# Fitting a minibinder to a methyltransferase surface

A surface that mixes exposed backbone, greasy side chains and charges poses an awkward chemical problem. Covering the greasy parts displaces water, but any polar group buried along the way needs a new partner. Our target, an archaeal methyltransferase type 11 domain-containing protein, offers such a patch across its strands, helices and loops.

Target sequence: MSLSYDLIAEAYDELYGEEQEAKHREAVRAAPPGQGPVLDAGCGTGLLAKLIDAYYVGLDKSLPMLKKAREKVRNRLADLVCADAQKMPFRPQAFTTIYSITVVHEAPNLTREALTTLKEGGHLAITLLKKRREMLPHILRQLPNPKVIDEDLKDLIIIGRKA

Starting binder, 77 residues: MKVVLQQGEEEVYLLANGTGLDPDKDLTDEEVKKIIKRIKELLKPIKEDLPVTYTDDKGNVRKFKNVKEFQKYLDTL

Predicted starting complex, target first:
Amino acid sequence: MSLSYDLIAEAYDELYGEEQEAKHREAVRAAPPGQGPVLDAGCGTGLLAKLIDAYYVGLDKSLPMLKKAREKVRNRLADLVCADAQKMPFRPQAFTTIYSITVVHEAPNLTREALTTLKEGGHLAITLLKKRREMLPHILRQLPNPKVIDEDLKDLIIIGRKA
Amino acid sequence: MKVVLQQGEEEVYLLANGTGLDPDKDLTDEEVKKIIKRIKELLKPIKEDLPVTYTDDKGNVRKFKNVKEFQKYLDTL
């Protein structure tokens, strides 16, 4: 047994983990979270939370996903809400930044809901699977001055700012 | 912790476990109160006459006939 097998296994895990998280990092780089609170709309198992150094709120309609997200947010300032992202339970202008990572294709009304609960001057980051690019005009029509980022990822990143 | 709020047919189900506190220790009553107050500031206003179901971090379920009774309970924590 050699040290090289252990190093290969560590590099293998690091490589695949990095690939899974690349779109989260790009979304946060393009729309930094600010002071919070931050909404992760369609948070799934809460993978984005580790990149957010502010009050994090995860929203997902799947209770099983949120139960897994509890494990990831255990030691963070975070709350989890089980609700439909197309019918958000939040006050208008509640969040300084909102992320929706690979969710909008299943929740087309998400953009309008997010803009309502986003604070003035806040940022919205939506990622859209490139294979679902036909949805892009619909998303862009809802945003007053969108920016589209096309990196070497499976998703397009769309940034909006609420005036 | 679980709060079920019902307005007509709408439900909001909250899981409040991720407060920056030690996850292996029970929450104190004061910590529970702070968590509930924090998330309520982000939620839409609720109707005062609707029932509230509260599930604590140990899975105990408590039901309140309206928001006022729920708030009275929270004030005792």
């Amino acid at each position: 047994m050699s040290l090289s097998y252990d190093l290969i296994a560590e590099a293998y895990d690091e490589l695949y983990g990095e690939e899974q998280e690349a779109k989260h990092r790009e979304a946060v780089r393009a729309a930094p979270p600010g002071q919070g609170p931050v909404l992760d709309a369609g948070c799934g198992t809460g993978l984005l939370a580790k990149l957010i150094d502010a009050y994090y709120v995860g929203l997902d309609k799947s209770l099983p996903m949120l139960k897994k997200a509890r494990e990831k947010v255990r030691n963070r300032l975070a709350d989890l809400v089980c609700a439909d992202a197309q019918k958000m339970p939040f006050r208008p202008q509640a969040f300084t930044t909102i992320y929706s990572i690979t969710v909008v294709h299943e929740a087309p009304n998400l953009t309008r809901e997010a803009l309502t609960t986003l604070k003035e001057g806040g940022h919205l980051a939506i990622t859209l699977l490139k294979k679902r690019r036909e949805m892009l005009p619909h998303i862009l029509r809802q945003l007053p001055n969108p920016k589209v980022i096309d990196e070497d990822l499976k998703d397009l990143i769309i940034i909006g700012r609420k005036a | 912790m679980k709060v079920v709020l019902q307005q007509g047919e709408e439900e909001v189900y909250l899981l409040a476990n991720g407060t920056g506190l030690d996850p292996d220790k029970d929450l104190t009553d004061e910590e529970v109160k702070k968590i509930i107050k924090r998330i309520k500031e982000l939620l839409k206003p609720i109707k005062e006459d609707l029932p509230v179901t509260y599930t604590d971090d140990k899975g105990n379920v408590r039901k309140f006939k309206n928001v006022k009774e729920f708030q009275k309970y929270l004030d005792t924590l």

The binder starts with its second strand paired to the target's Leu80 and Cys82, and its first helix against the target's Asp79 and the loop from Met88 to Arg91. Every structure here is predicted, and each verdict on binding comes from computed interfaces rather than measurement. Each candidate mutates the current lead and is compared with it.

## 1. Valine in place of Ile35

The binder's Ile35, in the first helix, only grazes the target's Asp79. For valine here, the model expects binding to hold. The smaller side chain grazes Asp79 too, so the missing carbon probably contributes little. The starting design remains the lead.

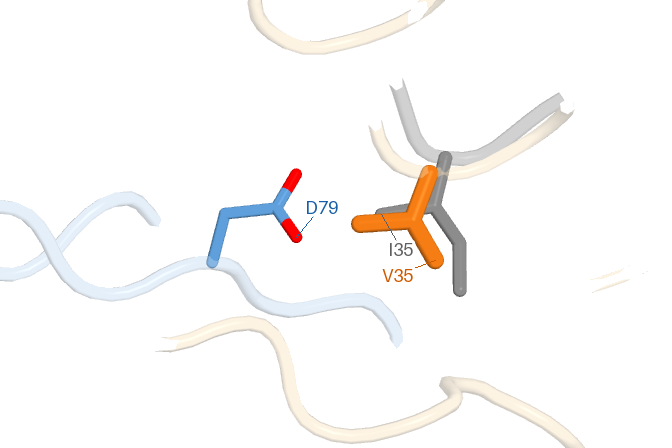
Valine in place of Ile35 near Asp79, with the old side chain gray, the new one orange and the target blue. Here and below, any dashes link polar atoms that lie close in one sampled model; a bond that most other predictions lack is treated as absent in the text.

## 2. Glutamate in place of Lys44

The binder's Lys44, on the same helix, hydrogen bonds to the backbone of the target's Met88 and Pro89 and rests against Pro89 and Phe90. The glutamate variant is thought to be less able to bind, and is dropped.

The model finds no reliable placement for it. One plausible reason is that, in this arrangement, lysine donates a hydrogen bond to a backbone carbonyl, which a carboxylate cannot do.

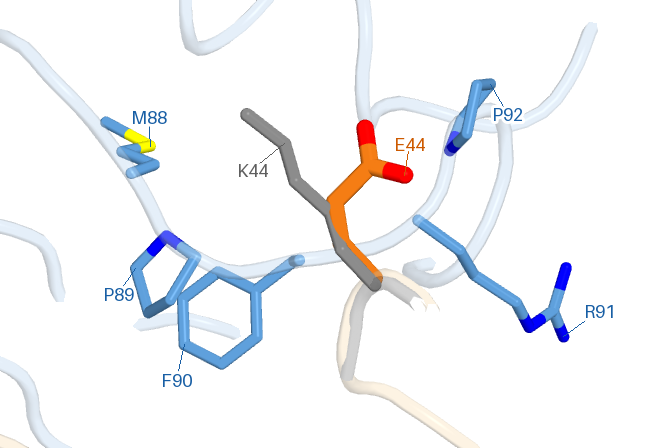
Glutamate in place of Lys44, with target residues Met88 through Pro92.

## 3. Phenylalanine in place of Leu42

The binder's helical Leu42 nestles against the target's Pro37, Tyr55 and Phe95, and shares a backbone hydrogen bond with Arg91. With phenylalanine, the binder is a weaker predicted hit than the current lead. Its docking is too uncertain to read contacts from, though a rigid ring may simply fit poorly here. Leucine stays.

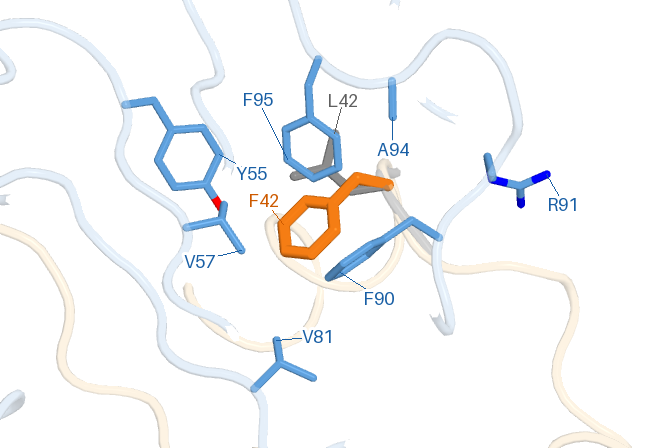
Phenylalanine in place of Leu42, with target residues including Tyr55, Val81 and Phe95.

## 4. Isoleucine in place of Leu15

On the binder's second strand, Leu15 pairs with the backbone of the target's Leu80 and touches Leu63 and Leu66. For isoleucine, the model expects binding to rise.

Ile15 keeps those contacts and adds packing against Arg70 and Leu80. Side chains that branch next to the backbone favor strands, so isoleucine may both steady the pairing and fill the space better. This becomes the current lead.

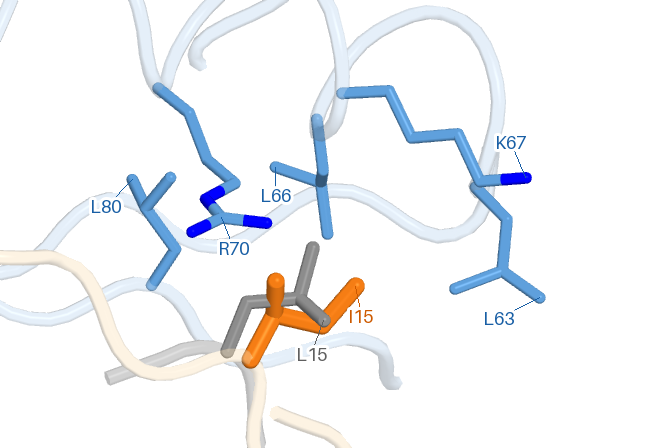
Isoleucine in place of Leu15, with the target's Leu63, Leu66, Lys67, Arg70 and Leu80.

## 5. Asparagine in place of Gln7

In the current lead, Gln7 on the first strand lies against the target's Pro89 and hydrogen bonds to its backbone. The asparagine variant is thought to be just as able to bind. The shorter amide makes no lasting contact, suggesting that this link is dispensable. The lead is unchanged.

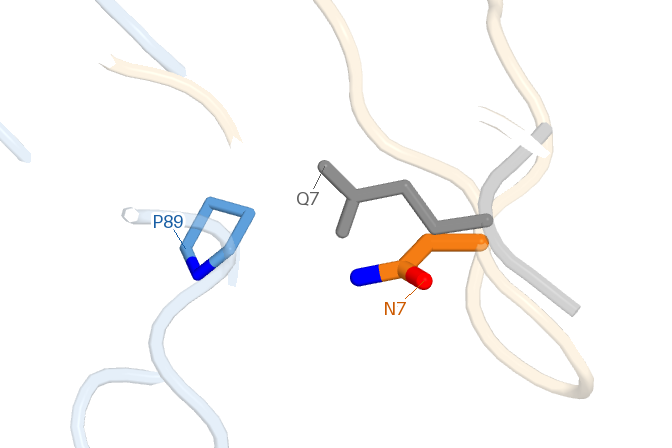
Asparagine in place of Gln7, with the target's Pro89.

## 6. Asparagine in place of Pro45

Pro45, at the end of the binder's first helix, has no persistent target contact in the current lead. With asparagine, the binder is predicted to be a far stronger hit, and takes over as lead.

Asn45 forms a backbone hydrogen bond with the target's Arg91, and the binder shifts on the surface. Its Gln7 now reaches the target's Lys87, while its Glu10 loses a salt bridge to that lysine. In the new arrangement, the binder's Leu42 sits on the target's Val57, Asp79 and Val81, and its Lys47 holds the loop contacts once made by Lys44.

Proline lacks a backbone NH and restricts the chain, so replacing it probably lets this segment settle against the target's loop. The gain may owe as much to losing proline as to adding asparagine.

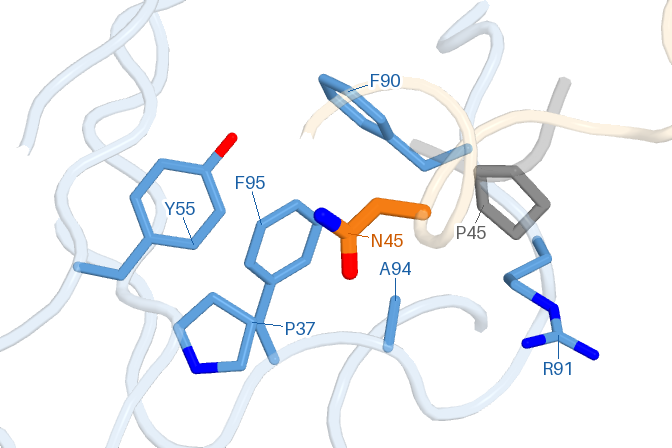
Asparagine in place of Pro45, with the old binder overlaid on the new pose near the target's Phe90, Arg91 and Phe95.

## 7. Isoleucine in place of Leu42

The binder's Leu42 now covers the target's Val57, Asp79 and Val81. For isoleucine, the model expects binding to hold. Ile42 loses Val57 but keeps the other contacts, so a similarly sized aliphatic group seems sufficient. The lead retains leucine.

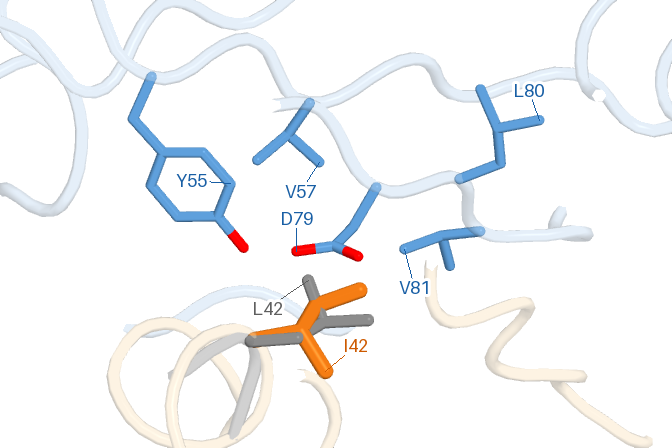
Isoleucine in place of Leu42, with target residues including Val57, Asp79 and Val81.

## 8. Tyrosine in place of Leu42

Tyrosine replaces the same leucine, over the target's Val57, Asp79 and Val81. This variant is thought to be less able to bind, and is set aside.

Tyr42 hydrogen bonds to the backbone of the target's Leu80 and Val81, and packs against Leu80 instead of Val81. Extra hydrogen bonds need not pay for burying a hydroxyl and accommodating a ring. Together with the phenylalanine result, this suggests aromatic bulk is unwelcome here.

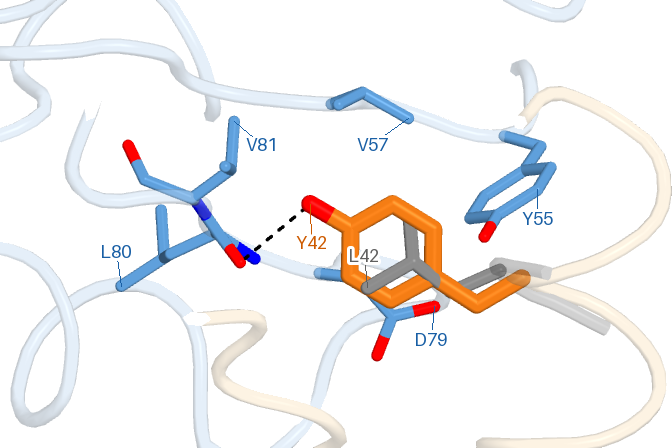
Tyrosine in place of Leu42, with target residues including Val57, Leu80 and Val81.

## 9. Glycine in place of Glu9, serine in place of Thr19, proline in place of Lys25 and arginine in place of Lys47

All four positions lie in binder loops. Glu9 and Lys25 make no regular target contact, and Thr19 brushes the target's Arg74. Lys47 bonds to the backbone of Met88 and Pro89 and lies against Pro89 and Phe90. With these mutations, the binder is a stronger predicted hit, and all four carry forward.

Ser19 gains a hydrogen bond from its backbone to the target's Arg70. Arg47 preserves lysine's contacts except the bond to Met88, which the binder's Gln7 now makes. Gly9 and Pro25 stay out of contact but could influence loop shape. No single mutation can be given the credit.

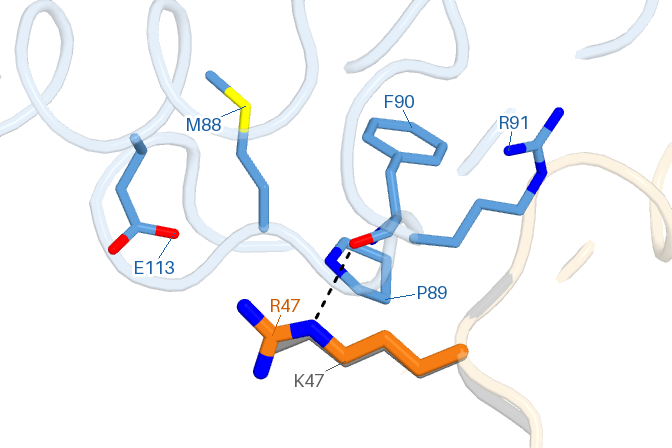
Arginine in place of Lys47, with the target's Met88 through Arg91 and Glu113.

## 10. Histidine in place of Arg38

The binder's helical Arg38 leans on the target's Asp79 and forms a salt bridge with it. For histidine, the model expects binding to hold. His38 still packs there and offers a hydrogen bond, so a polar partner may serve without a full charge. The lead keeps arginine.

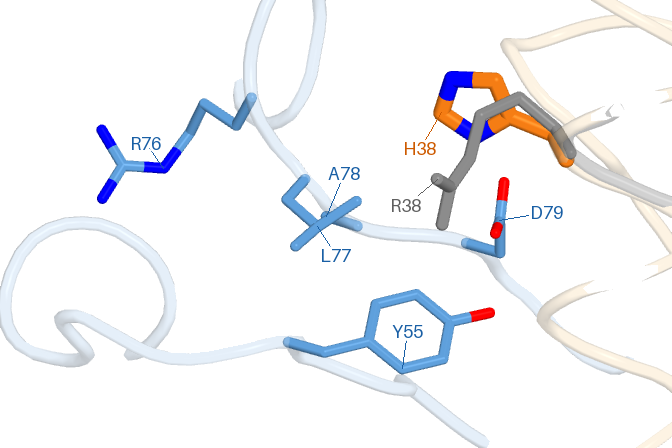
Histidine in place of Arg38, with the target's Tyr55 and Arg76 through Asp79.

## 11. Lysine in place of Glu10

Glu10, on the binder's second strand, sits near the like-charged Asp84 of the target. The lysine variant is thought to be just as able to bind. Lys10 removes that pairing but finds no stable partner, perhaps because water already screens these charges. It is not adopted.

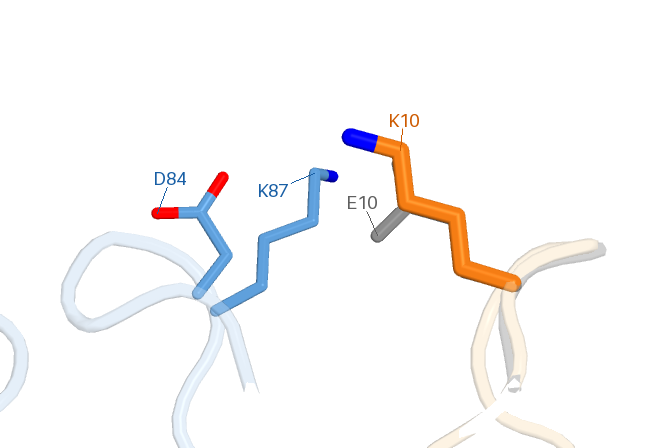
Lysine in place of Glu10, with the target's Asp84 and Lys87.

## 12. Glutamate in place of Lys44

This mutation returns in a lead where Lys44 meets the target only by a hydrogen bond from its own backbone to Arg91. With glutamate, the binder is a comparable predicted hit, and the lead stands.

Glu44 preserves that bond. The contrast with candidate 2 likely reflects the shifted binder: this side chain no longer grips the target's loop, so its charge matters less.

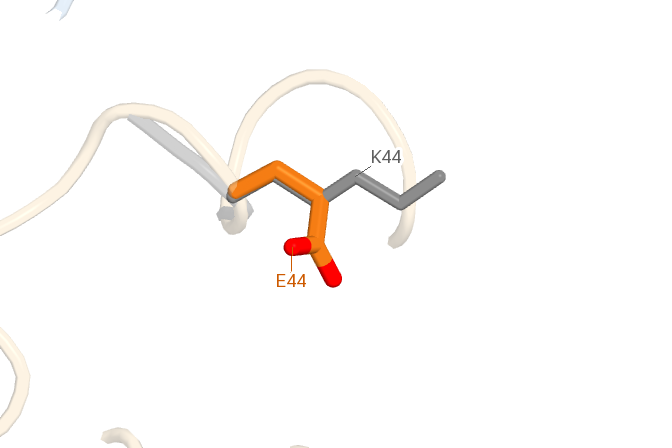
Glutamate in place of Lys44, with no target residue near enough to draw.

## 13. Methionine in place of Val12, tryptophan in place of Lys44, aspartate in place of Asn45 and aspartate in place of Ile46

The binder's Val12 touches the target's Ala83 and Pro89. Lys44 and Asn45 bond to Arg91 through their backbones, while Asn45 also contacts Phe95 and Ile46 contacts Phe90. For this combination, the model expects binding to fall sharply, so it is discarded.

The binder shifts. Met12 keeps valine's contacts and Trp44 lies across the target's Phe90, Arg91 and Pro92, but neither aspartate stays engaged. Placing charges beside aromatic rings is a plausible cost, although the mutations cannot be judged separately.

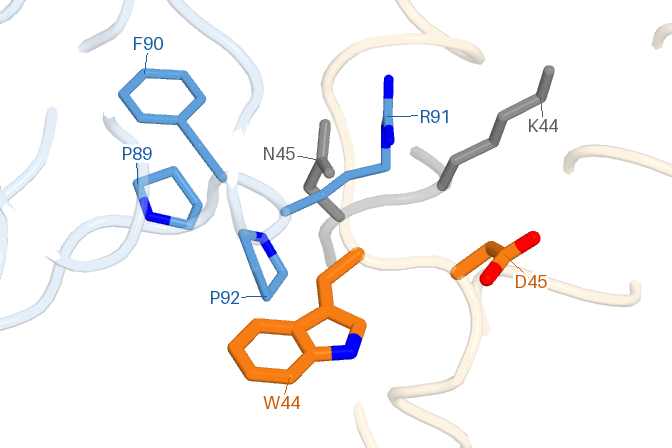
Tryptophan in place of Lys44 and aspartate in place of Asn45, with the old binder overlaid on the new pose near the target's Pro89 through Pro92.

## 14. Valine in place of Leu50

Leu50, in a binder loop, rests on the target's Pro89. The valine variant is thought to be just as able to bind. Val50 no longer reliably reaches the proline, suggesting that this contact is peripheral. Leucine remains in the lead.

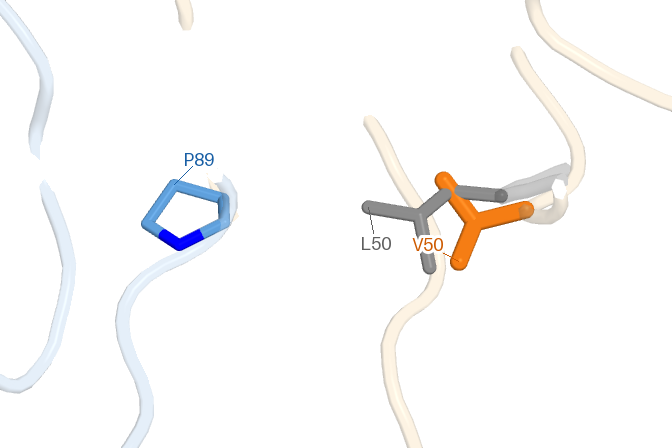
Valine in place of Leu50, with the target's Pro89.

## 15. Asparagine in place of Gln7

The binder's Gln7 now bonds to the backbone of the target's Met88 and touches Pro89. With asparagine, the binder is a comparable predicted hit. Asn7 packs against Lys87 and hydrogen bonds with it instead. As in candidate 5, amide length seems to matter little, and glutamine stays.

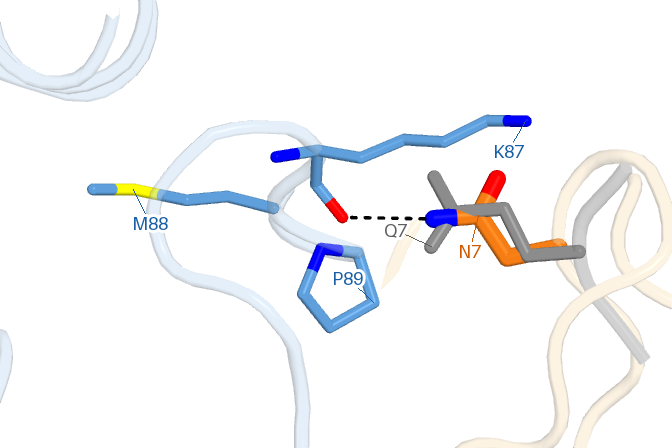
Asparagine in place of Gln7, with the target's Lys87, Met88 and Pro89.

## 16. Proline in place of Arg38

The binder's Arg38 packs against the target's Asp79 and pairs with its charge. For proline, the model expects binding to fall, so arginine is kept.

Pro38 scarcely reaches Asp79. Unlike histidine, it offers no hydrogen bond donor, and it may also distort the helix.

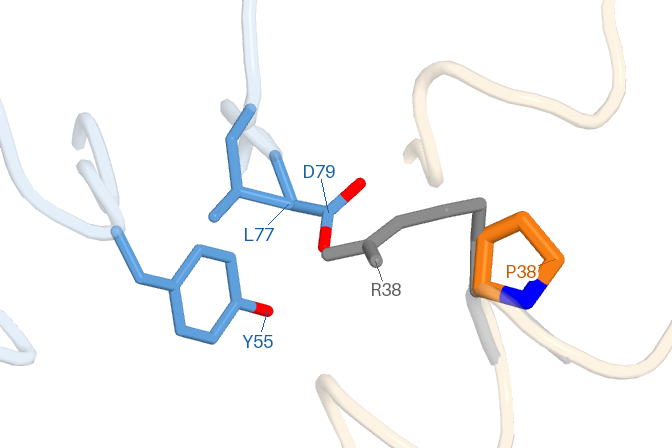
Proline in place of Arg38, with the target's Tyr55, Leu77 and Asp79.

## What this target wants

The best design is candidate 9, carrying Gly9, Ile15, Ser19, Pro25, Asn45 and Arg47. Its modelled interface is confident, and its predicted binding is far better than the starting design's.

Final sequence: MKVVLQQGGEEVYLIANGSGLDPDPDLTDEEVKKIIKRIKELLKNIREDLPVTYTDDKGNVRKFKNVKEFQKYLDTL

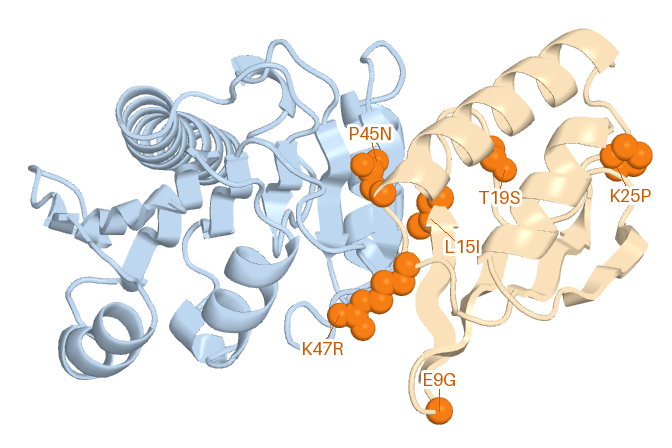
The final complex, with the target pale blue, the binder pale orange and the mutated side chains as orange spheres.

The predictions favor a binder strand whose Tyr13 and Ile15 pair with the target's Cys82 and Leu80, with isoleucine preferred over leucine at 15. On the binder's helix, they favor a hydrogen bond donor such as arginine or histidine at 38, facing Asp79, and leucine or isoleucine at 42, over Val81.

Along the target's Pro89 to Arg91 loop, the favored arrangement has binder Asn45 and Arg47 making backbone hydrogen bonds, with hydrophobic Ile46 against Phe90. Binder positions 7, 10, 35 and 50 tolerate the substitutions tried, as does 44 with glutamate once the binder has shifted. The predictions argue against aromatic rings at 42, proline at 38 or 45 and, more tentatively, aspartates at 45 and 46.